# Minibinder design against a CipC-like antibiotic response protein

Target, CipC-like antibiotic response protein: MGHDQSKQAHEAIYGDQPPHESSWTHELIGGAAGFAAMKAYEDHVRSTGQQVSHPLMKEMLAGFAAAEVDKLFETKGLDFLDREEAKRQAVQQAHAIAEEKYGPGGTFNG

Starting binder: SMTPEEKLLELIKELRDLLEESDDFEDFDDDFDDDDDDEDADELLSDIRFMIAVVEYTMKRYANSPDALEEGLEVYESVLSDFKKAVKKRKAR

All structures and binding effects here, however plausible, are computed rather than measured.

## 1. D67S/S78G

Swapping in D67S/S78G is predicted to weaken binding, so the starting binder remains the working design. In binder helix 3, D67 forms a salt bridge with target R83 but sits near the like-charged target E74. Serine gives up the bridge and hydrogen bonds to E74. Binder position 78 makes no steady target contact before or after, though glycine may destabilize its helix.

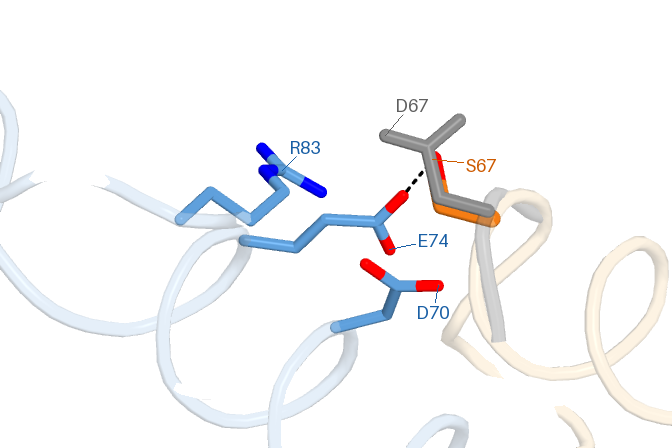
D67S beside target D70, E74 and R83, with the old side chain gray, the new one orange and target residues blue. In every panel, a dashed line is a polar contact in that particular model; the text follows the consensus of the predictions, so the two can differ.

## 2. S65E/V79F

With S65E/V79F, predicted affinity is much lower. The binder's loop residue S65 rests against target K71, and its V79, in helix 3, against target L56 and E59. The variant cannot be placed reliably, so crowding by phenylalanine and repulsion between glutamate and nearby target acids are only possibilities.

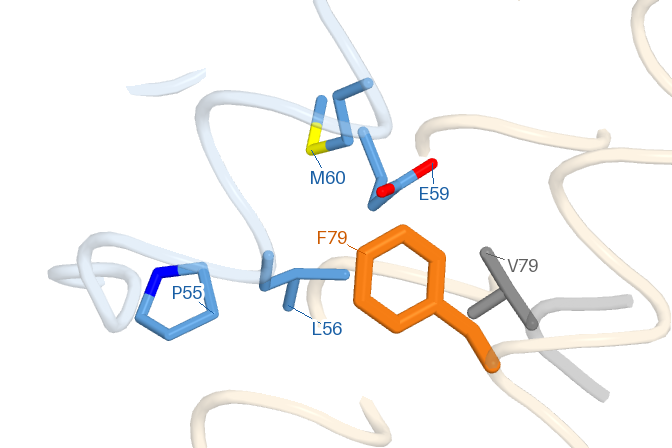
V79F with target P55, L56, E59 and M60.

## 3. S65D/F83Y

The calculation strongly disfavors S65D/F83Y. Another acid replaces the binder's loop serine, while a hydroxyl is added to binder F83, which only grazes target L56. Again no dependable complex emerges. Both acids at position 65 accompany large losses, but neither is tested alone.

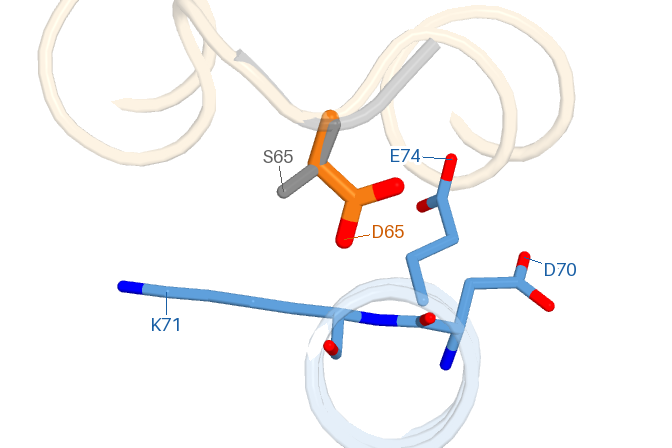
S65D, laid onto the earlier design's pose, with target D70, K71 and E74.

## 4. A68E/V75G

A68E/V75G is expected to reduce affinity sharply. In helix 3, binder A68 lies against target A67 and binder V75 covers target G63. The new binding mode is uncertain. Glutamate may be too large and polar for the alanine's place, while glycine removes the side chain that fills the space over G63.

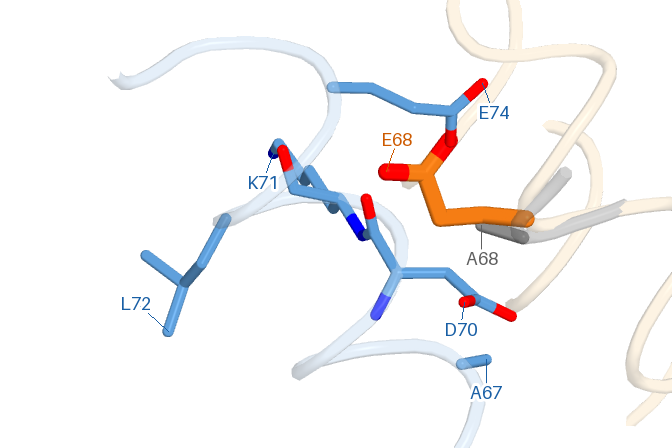
A68E, laid onto the earlier design's pose, near target A67, D70, K71 and E74.

## 5. Y76F/V79I

The conservative pair Y76F/V79I ranks worse. Binder Y76 touches target M60, a contact that phenylalanine does not hold steadily here. Isoleucine keeps the valine's contacts with target L56 and E59. Elsewhere, binder F83 settles against L56 as binder M51 leaves it, suggesting that small changes can rearrange this hydrophobic patch.

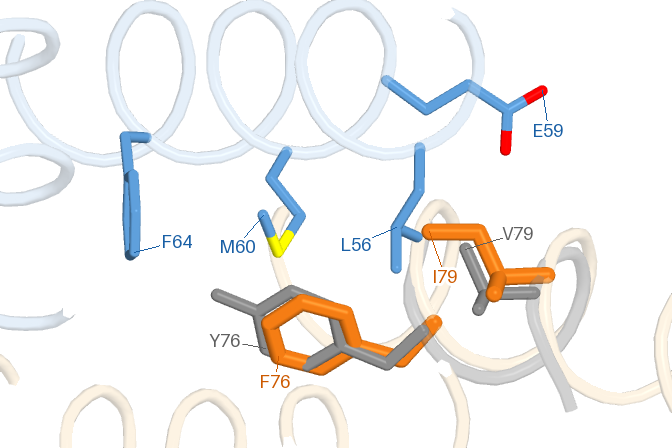
V79I and Y76F with target L56, E59, M60 and F64.

## 6. D67A/F83N

Predicted binding is much weaker with D67A/F83N. Alanine at binder position 67 stays against target D70 and E74, shedding both the charge repulsion and the salt bridge to target R83. Asparagine at 83 loses the light touch on target L56. Replacing an aromatic ring with a polar group could also disturb the binder's own packing.

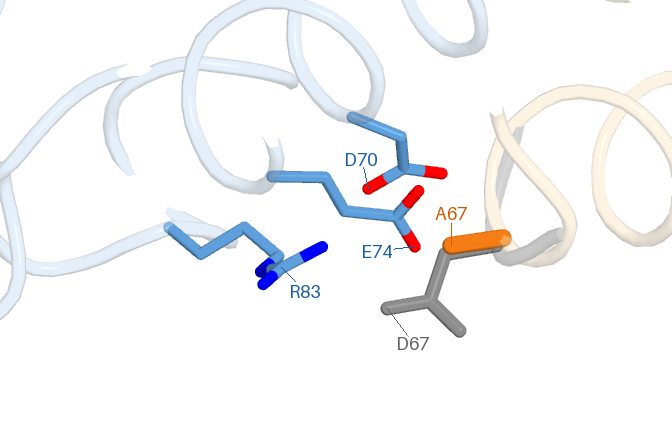
D67A with target D70, E74 and R83.

## 7. D67E/E71R

D67E/E71R ranks far worse. Binder E71, in helix 3, lies over target A66 and A67, close to the like-charged D70 and salt-bridged to K87. Arginine could suit D70 but would repel K87, and the longer acid at binder position 67 keeps its charge in an acidic neighborhood. Without a trustworthy model of the complex, the cause stays open.

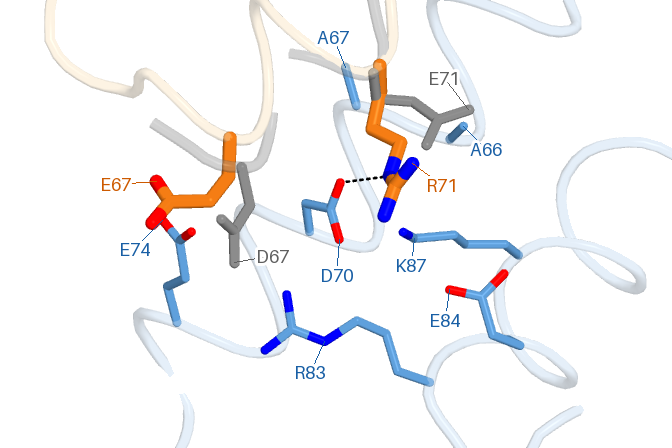
E71R and D67E near target A66, A67, D70, E74, R83 and K87.

## 8. E43R/R61N

The swaps E43R/R61N, both in helix 2, are predicted to weaken binding. Arginine at binder position 43 touches target S53 just as glutamate does. Binder R61 forms a salt bridge with target E68, despite the nearby positive charge of target K71, whereas the shorter asparagine hardly reaches either. Losing that bridge with nothing in return is a plausible cost.

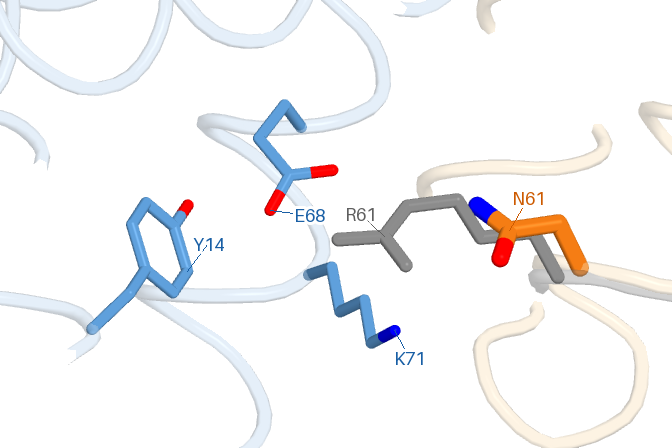
R61N with target Y14, E68 and K71.

## 9. Y62H/S78A

For Y62H/S78A, predicted affinity falls steeply. Binder Y62, at the end of helix 2, packs against target A67, E68 and K71 and hydrogen bonds to E68. Histidine may be too short to do both jobs, although the variant's placement is too uncertain to confirm this. Binder S78 has no steady target contact to lose.

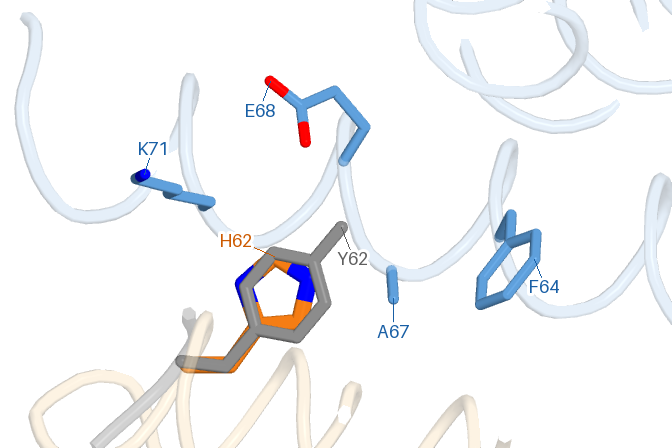
Y62H with target F64, A67, E68 and K71.

## 10. D67A/E71T

D67A/E71T is expected to enhance affinity and becomes the working design. Threonine at binder position 71 keeps the packing on target A66 and A67 and gives up the salt bridge to target K87, but hydrogen bonds to target D70 where glutamate faced a like charge. Alanine at 67 removes another acid from beside target E74, which gains a hydrogen bond from binder S65 and loses one from the backbone of binder A68.

Relief of repulsion probably outweighs the lost salt bridges. D67A also appears in step 6, so the contrast points to its partners: F83N is harmful, E71T is helpful, or both.

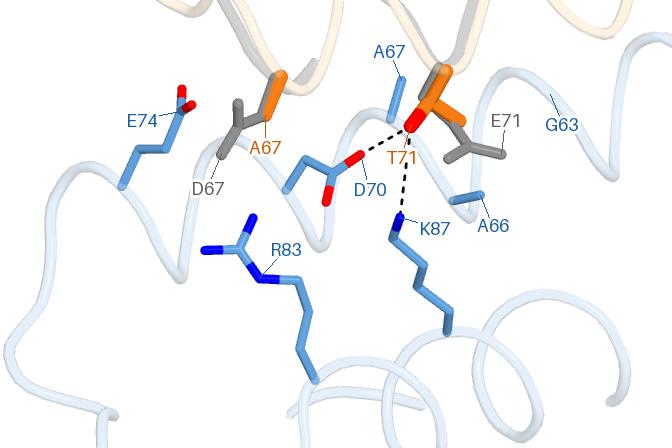
E71T and D67A near target A66, A67, D70, E74, R83 and K87.

## 11. T71F/V79I

Against the new working design, T71F/V79I is strongly disfavored. Phenylalanine cannot make binder T71's hydrogen bond to target D70, and isoleucine adds bulk where binder V79 meets target L56. No reliable arrangement is found for the complex. V79I is now part of a second losing pair, so the ring cannot take all the blame.

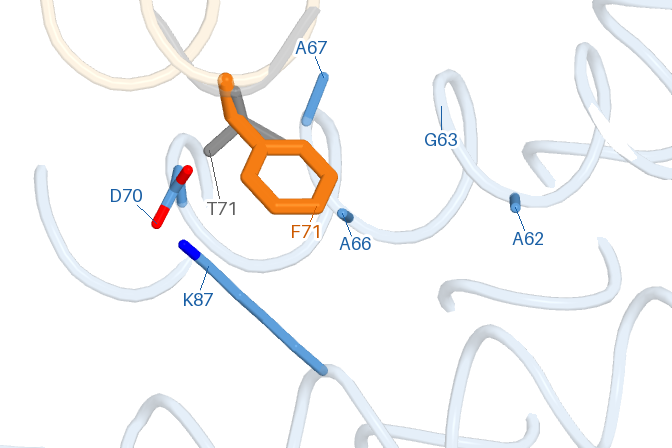
T71F near target G63, A66, A67, D70 and K87.

## 12. E43Q/P66E

Predicted affinity is higher with E43Q/P66E, and both swaps join the working design. Binder E43 only brushes target S53; glutamine packs against it and hydrogen bonds to the backbone of target Q51. Unlike a carboxylate, its amide can donate a hydrogen bond, which may explain the gain. Binder position 66, at the start of helix 3, scarcely touches target E74 as either residue, so any contribution is probably indirect. Binder V75 and F83 also firm up against target G63 and L56, respectively.

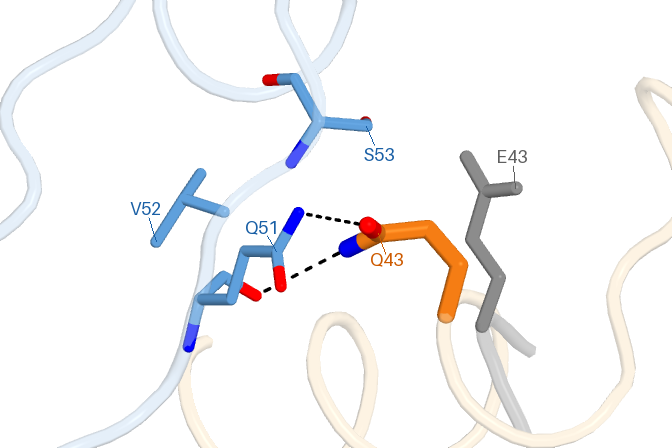
E43Q with target Q51, V52 and S53.

## 13. A67S/Y76F

A67S/Y76F ranks worse than the working design. Serine at binder position 67 stays against target D70 and exchanges packing on target E74 for a backbone hydrogen bond. This time F76 keeps its contact with target M60, yet binder M51 again loses target L56, as in step 5. The tyrosine hydroxyl may help organize this patch indirectly.

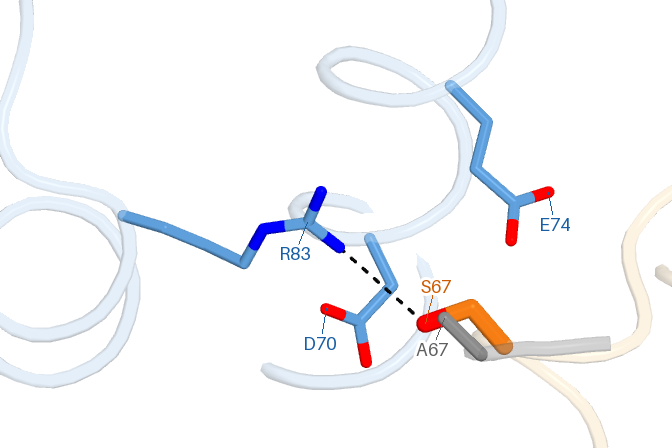
A67S with target D70, E74 and R83.

## 14. Q43H/Y76L

The pair Q43H/Y76L is predicted to weaken binding greatly. Histidine at binder position 43 loses the hydrogen bond to the target Q51 backbone and the packing on target S53. Binder R49 and F50 also come away from target Q50, suggesting a looser hold on that loop. Leucine at 76 still reaches target M60, so the contacts reveal little about its share of the loss.

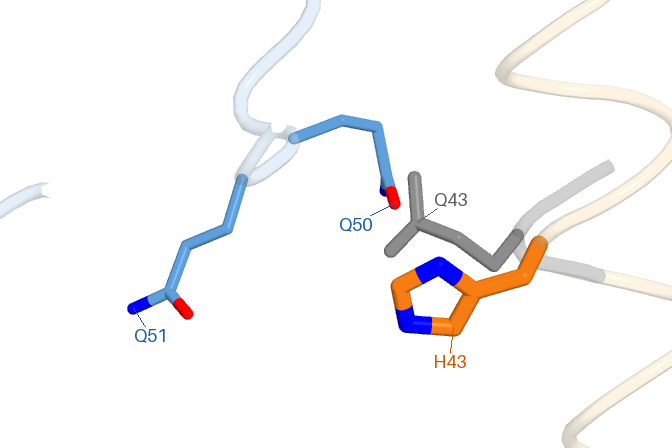
Q43H with target Q50 and Q51, the old binder laid onto the new pose.

## 15. R61N/T71W

R61N/T71W is expected to reduce affinity substantially. Asparagine at binder position 61 again forfeits the salt bridge to target E68. Tryptophan at 71 extends the packing from target A66 and A67 to G63, but loses the hydrogen bonds that threonine makes to target D70 and K87 in the working design. The extra nonpolar contact apparently cannot repay these polar losses.

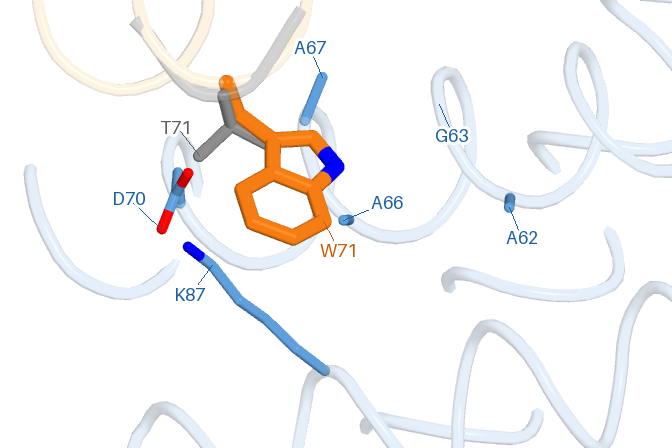
T71W near target G63, A66, A67, D70 and K87.

## 16. F50V/R61Y

With F50V/R61Y, predicted affinity is about the same, and the working design is kept. In binder helix 2, shrinking F50 to valine preserves contact with target Q50, V52 and M60 but gives up Y41, H44 and V45. Tyrosine at 61 trades the salt bridge to target E68 for a hydrogen bond to target K71, ending the repulsion there. Binder V54 gains target H44, while binder M51 and Y76 lose M60. Gains and losses may cancel, or both swaps may simply be tolerated.

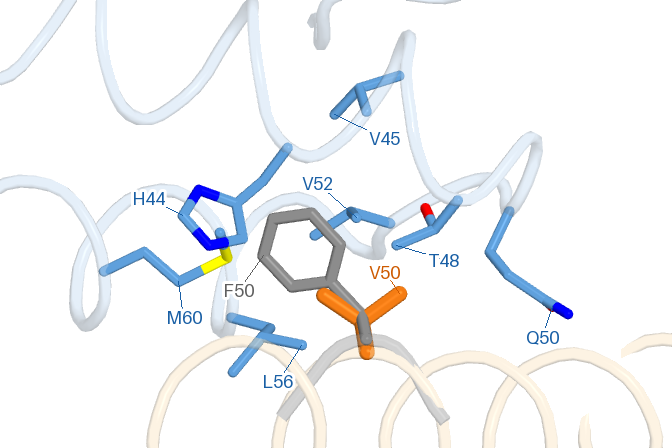
F50V near target H44, V45, Q50, V52 and M60.

## 17. S46A/T71K

The calculation ranks S46A/T71K far worse. Alanine in binder helix 2 removes S46's hydrogen bond to target Q50, and binder F50 loses Q50 too. Lysine at 71 still covers target A66 and A67 but lacks threonine's hydrogen bonds to target D70 and K87, and makes no salt bridge to D70 in exchange. Either site could account for the drop.

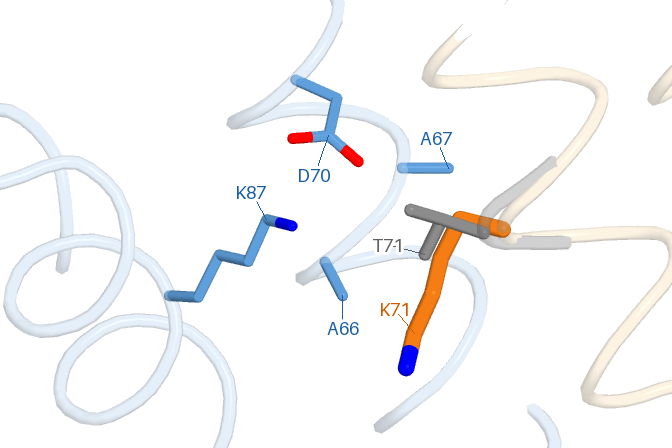
T71K with target A66, A67, D70 and K87.

## The resulting design

The best design comes from step 12 and carries E43Q/P66E/D67A/E71T. It ranks far better than the starting binder, and its interface is modelled with confidence.

Final binder: SMTPEEKLLELIKELRDLLEESDDFEDFDDDFDDDDDDEDADQLLSDIRFMIAVVEYTMKRYANSEAALETGLEVYESVLSDFKKAVKKRKAR

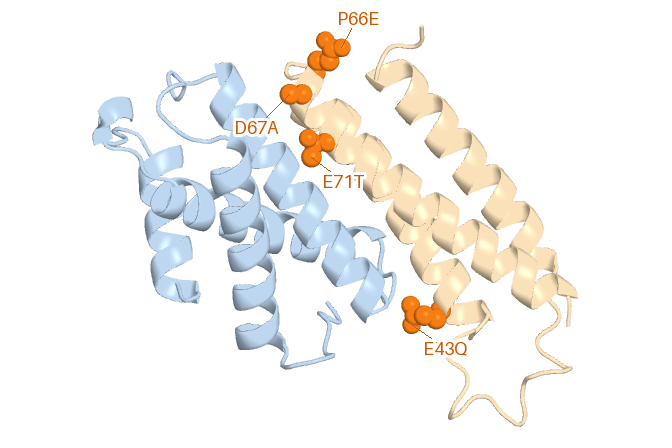
The final complex, with the target pale blue, the binder pale orange and the side chains that differ from the start as orange spheres.

## What the target wants

The predictions favor a hydrophobic center with well-matched polar edges, though paired swaps leave individual preferences tentative. Binder F50, M51, V54 and Y57 cover the target surface around H44, L56, M60 and F64, joined by V75 over target G63 and Y76, V79 and F83 along the M60 and L56 patch. Position 50 can shrink, at least alongside R61Y. Every variant altering 75, 76, 79 or 83 ranks worse.

At the target's Q50 to S53 loop, the favored side chains are hydrogen bonders: binder Q43, S46 and D47. Near target E68 and K71, the models favor keeping binder Y62 and a long side chain at 61, arginine or possibly tyrosine, over asparagine.

Beside target D70 and E74, the calculation prefers small, uncharged residues: binder S65, A67, A68 and especially T71, whose hydroxyl reaches target D70 and K87. It argues against acids at 65 and 68, aromatic or basic residues at 71, and new glycines in helix 3. A salt bridge here does not appear worth keeping when it also holds a binder acid next to one of the target's.